Designing a nanobody against a PqqD family protein

The target is a PqqD family protein from Eubacteriales, and the sequence used here may be one domain of it.

Target sequence: MKIKNGFVMKEVAGSNVVVKVCGNVDFDSMMTLNESAAILWKKLEDGADFAQLIETLLTEYETNRKTAEKDVLVFVKKLEDAGILE

Starting nanobody (VHH) sequence: QVQLQESGGGLVQAGGSLRLSCAASGSDLSTLISGWYRQAPGKEREFVATILSGGYIHYADSVKGRFTISRDNAKNTVYLQMNSLKPEDTAVYYCAVIEVSPGFSNDGYDYWGQGTQVTVSS

Folding the sequences together gives this model.
Amino acid sequence: MKIKNGFVMKEVAGSNVVVKVCGNVDFDSMMTLNESAAILWKKLEDGADFAQLIETLLTEYETNRKTAEKDVLVFVKKLEDAGILE
Amino acid sequence: QVQLQESGGGLVQAGGSLRLSCAASGSDLSTLISGWYRQAPGKEREFVATILSGGYIHYADSVKGRFTISRDNAKNTVYLQMNSLKPEDTAVYYCAVIEVSPGFSNDGYDYWGQGTQVTVSS
Repeated sequence: MKIKNGFVMKEVAGSNVVVKVCGNVDFDSMMTLNESAAILWKKLEDGADFAQLIETLLTEYETNRKTAEKDVLVFVKKLEDAGILE
Repeated sequence: QVQLQESGGGLVQAGGSLRLSCAASGSDLSTLISGWYRQAPGKEREFVATILSGGYIHYADSVKGRFTISRDNAKNTVYLQMNSLKPEDTAVYYCAVIEVSPGFSNDGYDYWGQGTQVTVSS
């Protein structure tokens, strides 16, 4: 799983914001990511599978595998629905 | 409220096949994350397979190549086709769905079926 070309994440006013860029920034495509989602986004920029994303959350947070699995599934679903994944 | 009803479990010889079904009511599976989990005696519940609303599928390494998850949106049902069954596949199999809140929330609500017993004899 990998982020499509033309999507970038930037920090704006303390928030992580994803926008589509195809020559120009498409402000209608803005999406705000919380801290955990931003960490997963960075992994997906280089390409990652579900196992790698789950381990990333387990390493970065005091959470259990069940919670991490759910958070990854929910995040990937949102990216899939938005057409952001290759 | 989502309700889930599993069926298709039973006793089967090693090398055999079973097809589990999970019929959903109260919500449309085409908009949900759907999956199968299992719990063997004395072990924690473990992930088996999931299918996302857009069709991304993920399998546990232990079942990859032997199990196939699918969804029939017209019947509002998710399936698990289990082939080349092994005694270590013996467990109660649970259907689960996640209903994801719209917007920027990372929250989702889990709904679980009652489980169906799969027993694989050697």

The site on the target is mostly helical. Much of it lies between Lys66 and Ala82, where charged and hydrophobic side chains are interspersed, and it also takes in Met31 to Ala37, Phe50 and both ends of the chain.

All structures and changes in binding are computed predictions, and none has been checked by measurement. Each trial makes substitutions in the template, meaning the best design so far. Numbering runs sequentially along each chain rather than following an antibody scheme, and CDR1, CDR2 and CDR3 are the nanobody's variable loops.

Trial 1. S53Y+S105R on the binder: predicted binding is down against the template, here the starting design. Small serines give way to an aromatic ring in CDR2 and a long, positively charged side chain in CDR3. Neither design can be placed reliably on the target, so contacts cannot explain the loss.

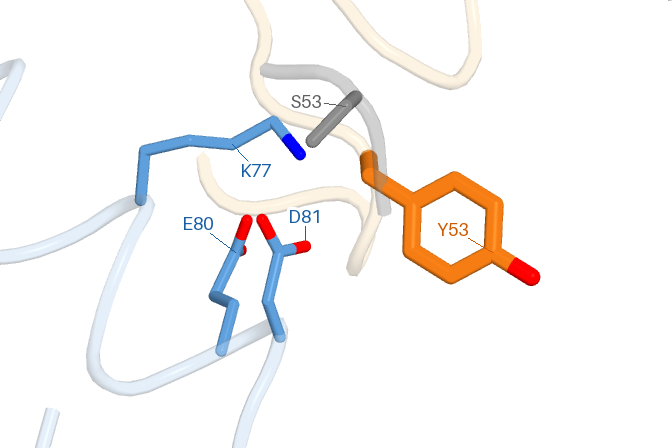
S53Y is shown with target Lys77, Glu80 and Asp81, with the old side chain gray, the new one orange and the target's residues blue. The close-ups each come from a single predicted structure, whose polar contacts are dashed; the discussion ignores those that don't recur across predictions.

Trial 2. Following I33Y+V100W, the binder is predicted to bind more weakly. Branched aliphatic residues in CDR1 and CDR3 become larger aromatics. The binding geometry is uncertain before and after, and neither substitution can be singled out.

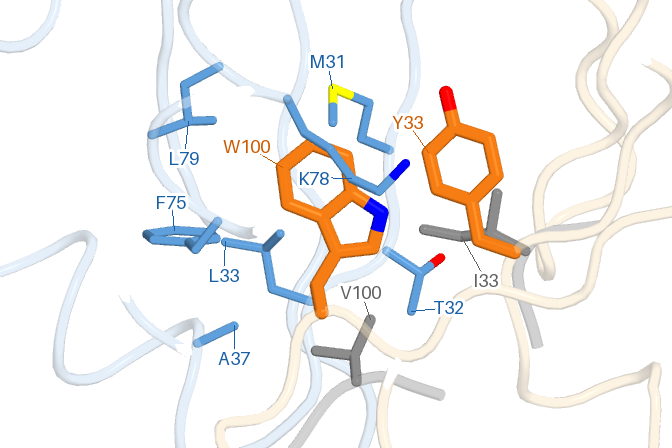
V100W and I33Y appear with target residues including Met31, Leu33 and Phe75, the old binder laid onto the new pose.

Trial 3. With T50L+F104T present, the binder's hold is expected to loosen. CDR2 gains a hydrophobic side chain, while CDR3 trades an aromatic ring for a small polar group. Losing the ring may cost useful nonpolar surface, but there is no dependable structure to check this against.

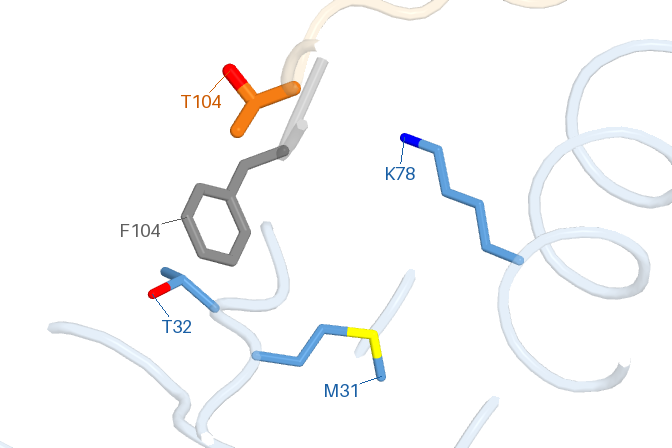
F104T is shown with target Met31, Thr32 and Lys78.

Trial 4. In silico, H58T+N106M should leave affinity about the same. A CDR2 histidine shrinks to threonine, and a CDR3 amide becomes a flexible, nonpolar methionine. The binder still has no well-defined placement, and the template stays.

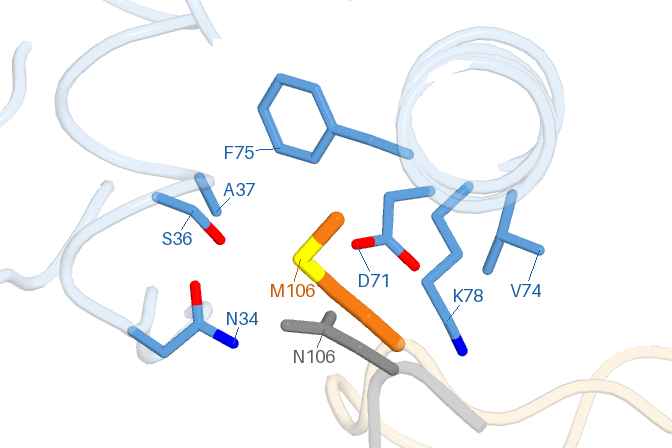
N106M is shown with target residues including Ala37, Asp71, Val74 and Phe75.

Trial 5. T50L+N106S on the binder: computed binding falls below the template's. The CDR2 leucine returns, now with a shorter polar residue in CDR3. Both designs carrying Leu50 fare worse, which casts suspicion on it, but it is never tested alone and neither model gives trustworthy contacts.

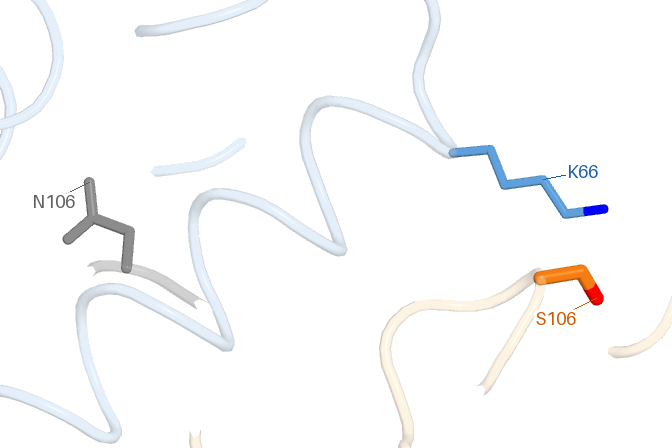
N106S appears with target Lys66, the old binder laid onto the new pose.

Trial 6. Following I33T, modelled binding is weaker. This lone CDR1 substitution keeps a branched side chain but makes it smaller and more polar. Isoleucine is therefore preferred to threonine here, although the unresolved pose leaves the reason open.

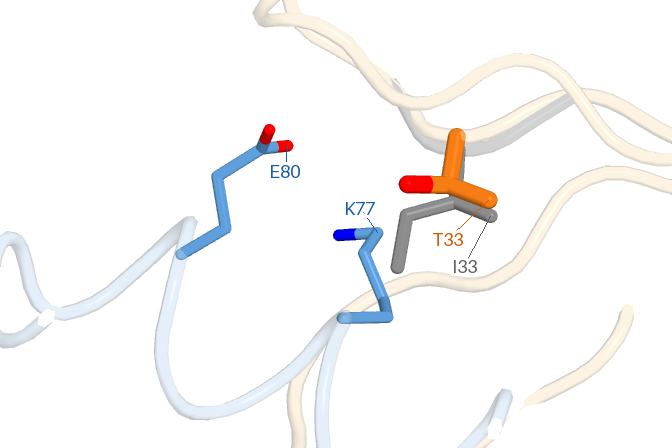
I33T appears with target Lys77 and Glu80, the old binder superimposed on the new pose.

Trial 7. Once L32D+V100Q is present, the predicted hold loosens. Hydrophobic residues become an acid in CDR1 and an amide in CDR3. Polar groups are costly to bury without partners, but with the placement still doubtful, that is only a possible cause.

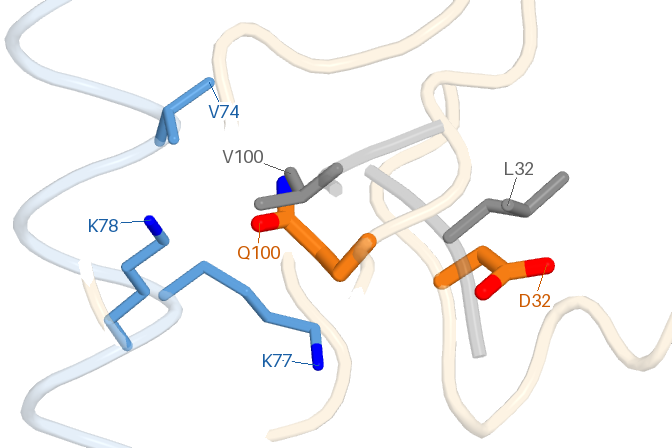
V100Q and L32D are shown with target Val74, Lys77 and Lys78.

Trial 8. By computation, T50S+Y109G should make little difference to affinity. CDR2 loses a methyl group and CDR3 an entire aromatic side chain. No credible pose emerges to show why this is tolerated, and the starting design remains the template.

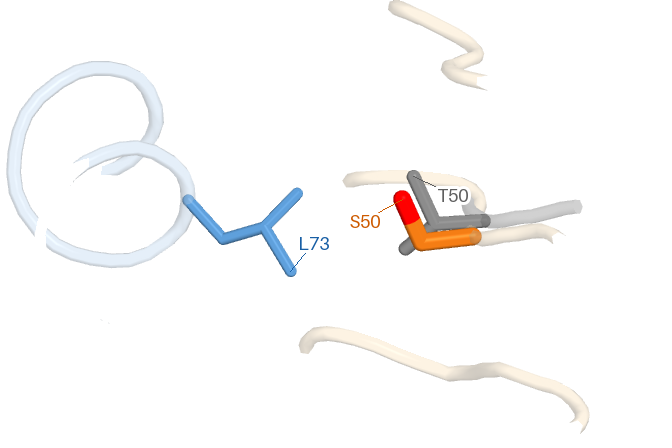
T50S is shown with target Leu73.

Trial 9. H58F+F104W on the binder: predicted binding is up, and the complex can now be modelled with confidence. In CDR2, Phe58 rests against target Met1, Phe50 and Leu73. In CDR3, Trp104 lies among target Met31, Phe75, Lys78, Leu79, Ala82 and Ile84. Both patches are largely nonpolar, which plausibly suits a ring less polar than histidine at one and broader than phenylalanine at the other. The credit cannot be divided, and both substitutions enter the template.

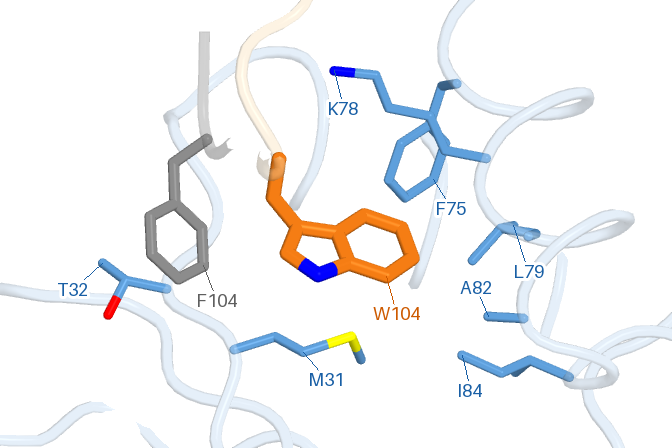
F104W is shown with target residues including Met31, Phe75, Leu79 and Ile84.

Trial 10. Following F58L+G103H, the binder is expected to bind more weakly. In the template, Phe58 covers the patch around target Phe50, and the backbone of Gly103 in CDR3 hydrogen-bonds to target Lys78. The variant loses its well-defined pose. Leucine may cover the patch less fully, or histidine may disturb a backbone shape that glycine adopts easily.

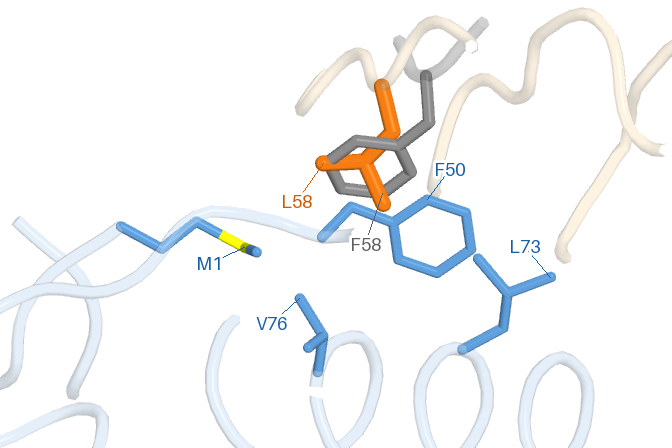
F58L is shown with target Met1, Phe50, Leu73 and Val76.

Trial 11. With V100F+G103Y in place, the modelled hold loosens greatly. The template's Val100 sits against target Val74, Lys77 and Lys78, and its Gly103 bonds to that same Lys78. With aromatic rings at both CDR3 positions, the placement becomes unreliable, perhaps through crowding. Both trials replacing Gly103 lose ground, though each carries another substitution.

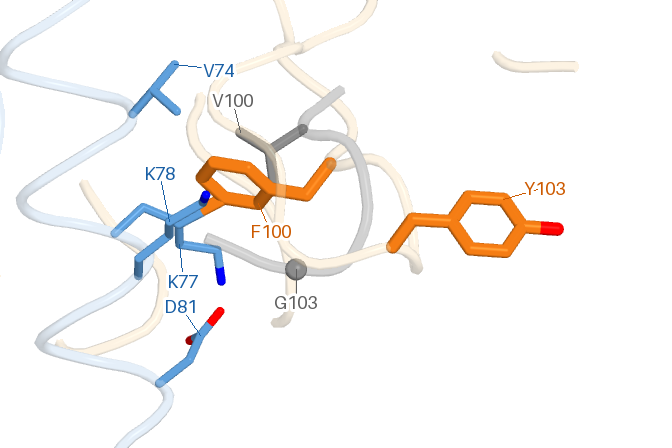
V100F and G103Y are shown with target Val74, Lys77, Lys78 and Asp81.

Trial 12. In silico, S101E+G108Y should not appreciably alter affinity. In the template's CDR3, Ser101 and Gly108 make backbone hydrogen bonds to target Lys78 and Lys70, respectively. Glu101 only grazes Lys78, forming no salt bridge, while Tyr108 lies against Lys70 and Val74. Elsewhere, binder Leu52 gains contact with target Glu80, but binder Ile98 leaves target Lys70, and binder Asn106 leaves target Ser36 and Asp71. Gains and losses appear to cancel, and the pair is not kept.

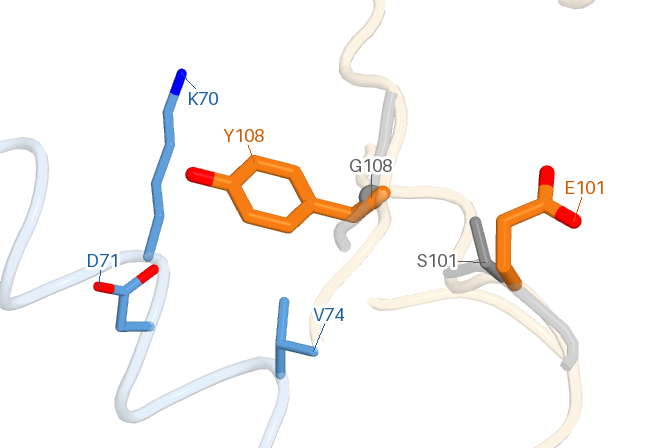
G108Y and S101E are shown with target Lys70, Asp71 and Val74.

Trial 13. S101L+G108A on the binder: computed binding is roughly level with the template's. The same backbone bonds give way to glancing contacts, Leu101 with target Lys78 and Ala108 with target Lys70 and Val74. Binder Asn106 also loses its packing against target Asp71. These interactions seem dispensable, but replacing them brings no benefit, so the template stands.

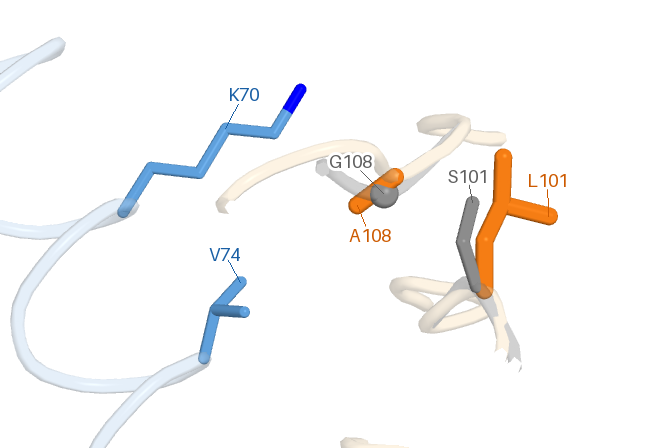
G108A and S101L are shown with target Lys70 and Val74.

Trial 14. Following G54Y+G108W, predicted binding is weaker. Gly54 in CDR2 and Gly108 in CDR3 bond through their backbones to target Glu80 and Lys70, respectively, and with both replaced the pose is uncertain. Since position 108 has tolerated tyrosine and alanine, Tyr54 is a reasonable suspect, although tryptophan may simply be too large.

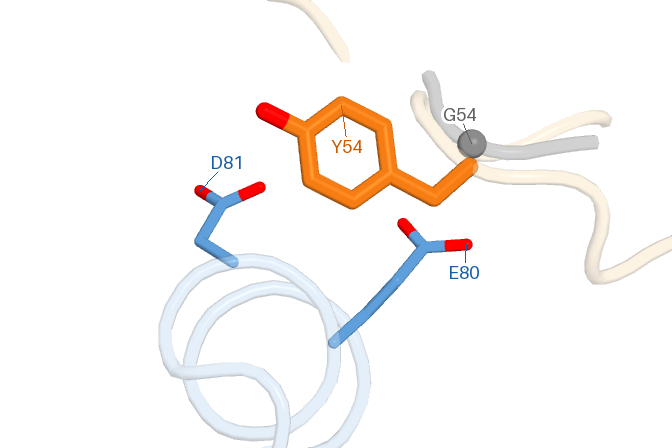
G54Y is shown with target Glu80 and Asp81.

Trial 15. With Y56V present, the binder's hold is expected to stay much as it is. In CDR2, Tyr56 touches target Met1, Glu80 and Leu85, and hydrogen-bonds to the backbone of target Glu86. Its own backbone bonds to Glu80. Valine retains only the packing and backbone bond with Glu80, suggesting that the ring's longer reach adds little. The template keeps tyrosine.

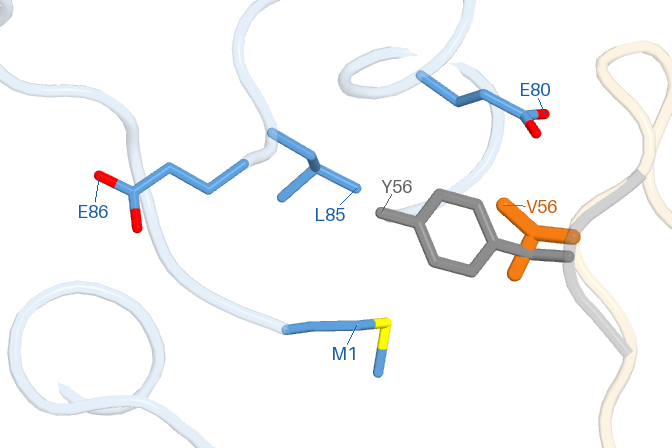
Y56V is shown with target Met1, Glu80, Leu85 and Glu86.

Trial 16. In silico, S105G+N106L should raise affinity greatly. In CDR3, position 105 makes a backbone hydrogen bond to target Lys78 as either serine or glycine. Binder Asn106 hydrogen-bonds to target Ser36 and touches Asp71, whereas Leu106 gives up that bond and nestles among target Ala37, Asp71, Val74 and Phe75. Filling this mostly hydrophobic patch is a likely source of the gain, but glycine may also help the loop settle. The nonpolar Met106 brings no gain in trial 4, albeit with a different partner substitution and template. Both Gly105 and Leu106 are carried forward.

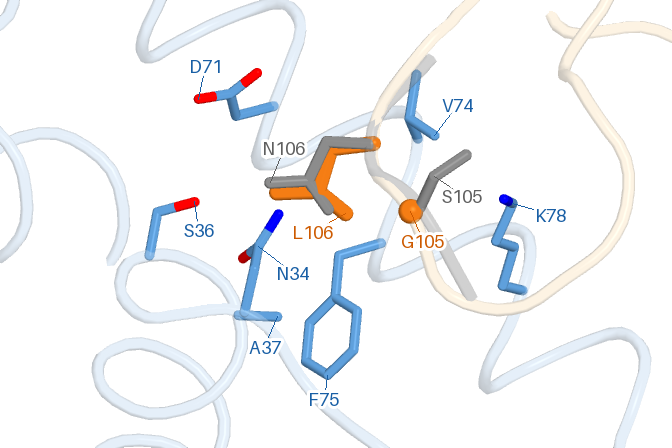
N106L and S105G are shown with target residues including Ala37, Asp71, Val74, Phe75 and Lys78.

Trial 17. L52Y+D110E on the binder: predicted binding is sharply down. In CDR2, Leu52 rests on target Val76 and Lys77. Tyr52 keeps these contacts, reaches target Leu73 and Glu80, and hydrogen-bonds to the Leu73 backbone. In CDR3, Glu110 preserves the salt bridge that Asp110 makes with target Lys70 and adds packing there. However, binder Ser53 loses its hydrogen bond to target Asp81, and binder Ile98 shifts from target Lys70 to Leu73. The larger side chains may displace their neighbours, so added contacts need not mean a better fit.

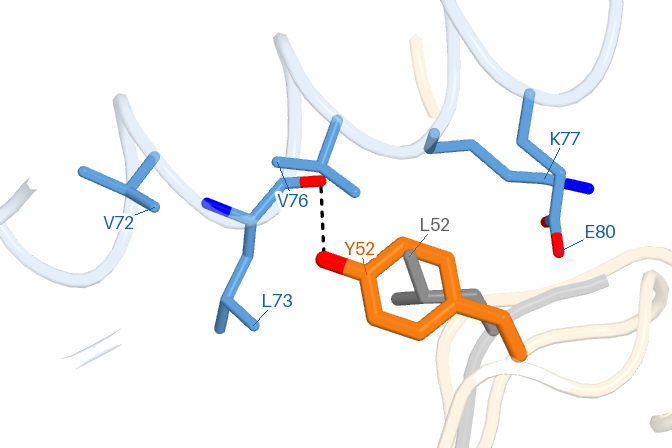
L52Y is shown with target Val72, Leu73, Val76, Lys77 and Glu80.

Trial 18. Following L52P, the binder is predicted to bind more strongly. Proline touches target Val76 and Lys77, as leucine does. Beside it, binder Ser53 exchanges a hydrogen bond to target Lys77 for packing against Lys77 and Glu80, and binder Gly54 loses its backbone bond to Glu80. These contacts do not clearly explain the gain. Proline restricts the backbone and may steady CDR2 in a suitable shape. The substitution is kept.

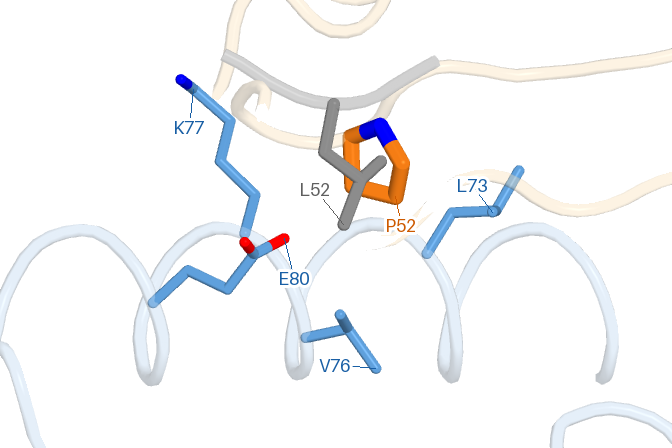
L52P is shown with target Leu73, Val76, Lys77 and Glu80.

The best design overall carries L52P+H58F+F104W+S105G+N106L. It is predicted to bind far better than the starting nanobody, with a confidently modelled interface.

Final sequence: QVQLQESGGGLVQAGGSLRLSCAASGSDLSTLISGWYRQAPGKEREFVATIPSGGYIFYADSVKGRFTISRDNAKNTVYLQMNSLKPEDTAVYYCAVIEVSPGWGLDGYDYWGQGTQVTVSS

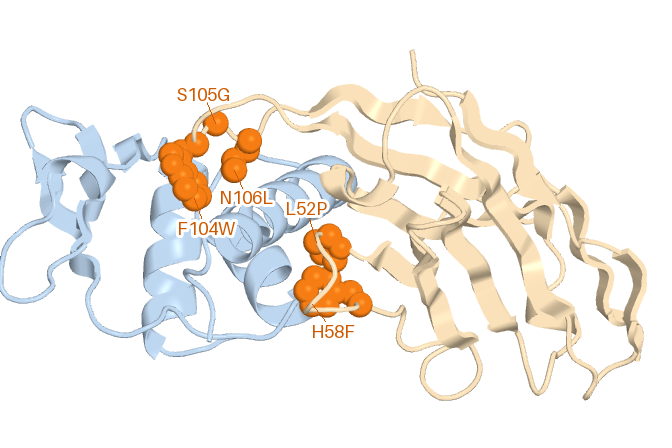
The whole final complex shows the target in pale blue and the binder in pale orange, with side chains that differ from the start as orange spheres.

For this target, the predictions favor hydrophobic side chains matched to the patches along its helix. On the binder, that means phenylalanine at 58 against target Met1, Phe50 and Leu73, tryptophan at 104 against target Met31, Phe75 and Leu79, and leucine at 106, beside glycine at 105, against target Ala37, Val74 and Phe75. These are supported as pairs, and only the compact proline at 52 shows a benefit on its own.

Binder Ile33 and Val100 add aliphatic packing around target Val74 and Lys77. The target's charges are met by binder Asp110 at Lys70, the CDR3 backbone at Lys78, the CDR2 backbone at Glu80 and binder Ser53 at Asp81. Binder positions 56, 101 and 108 allow some variation.

The predictions disfavor threonine at binder position 33. With less certainty, because the substitutions come in pairs, they also disfavor leucine at 50, bulky rings at 33, 52 to 54 or 100, and replacing Gly103. They favor placing bulk where a nonpolar patch can receive it and keeping the neighbouring loop residues small.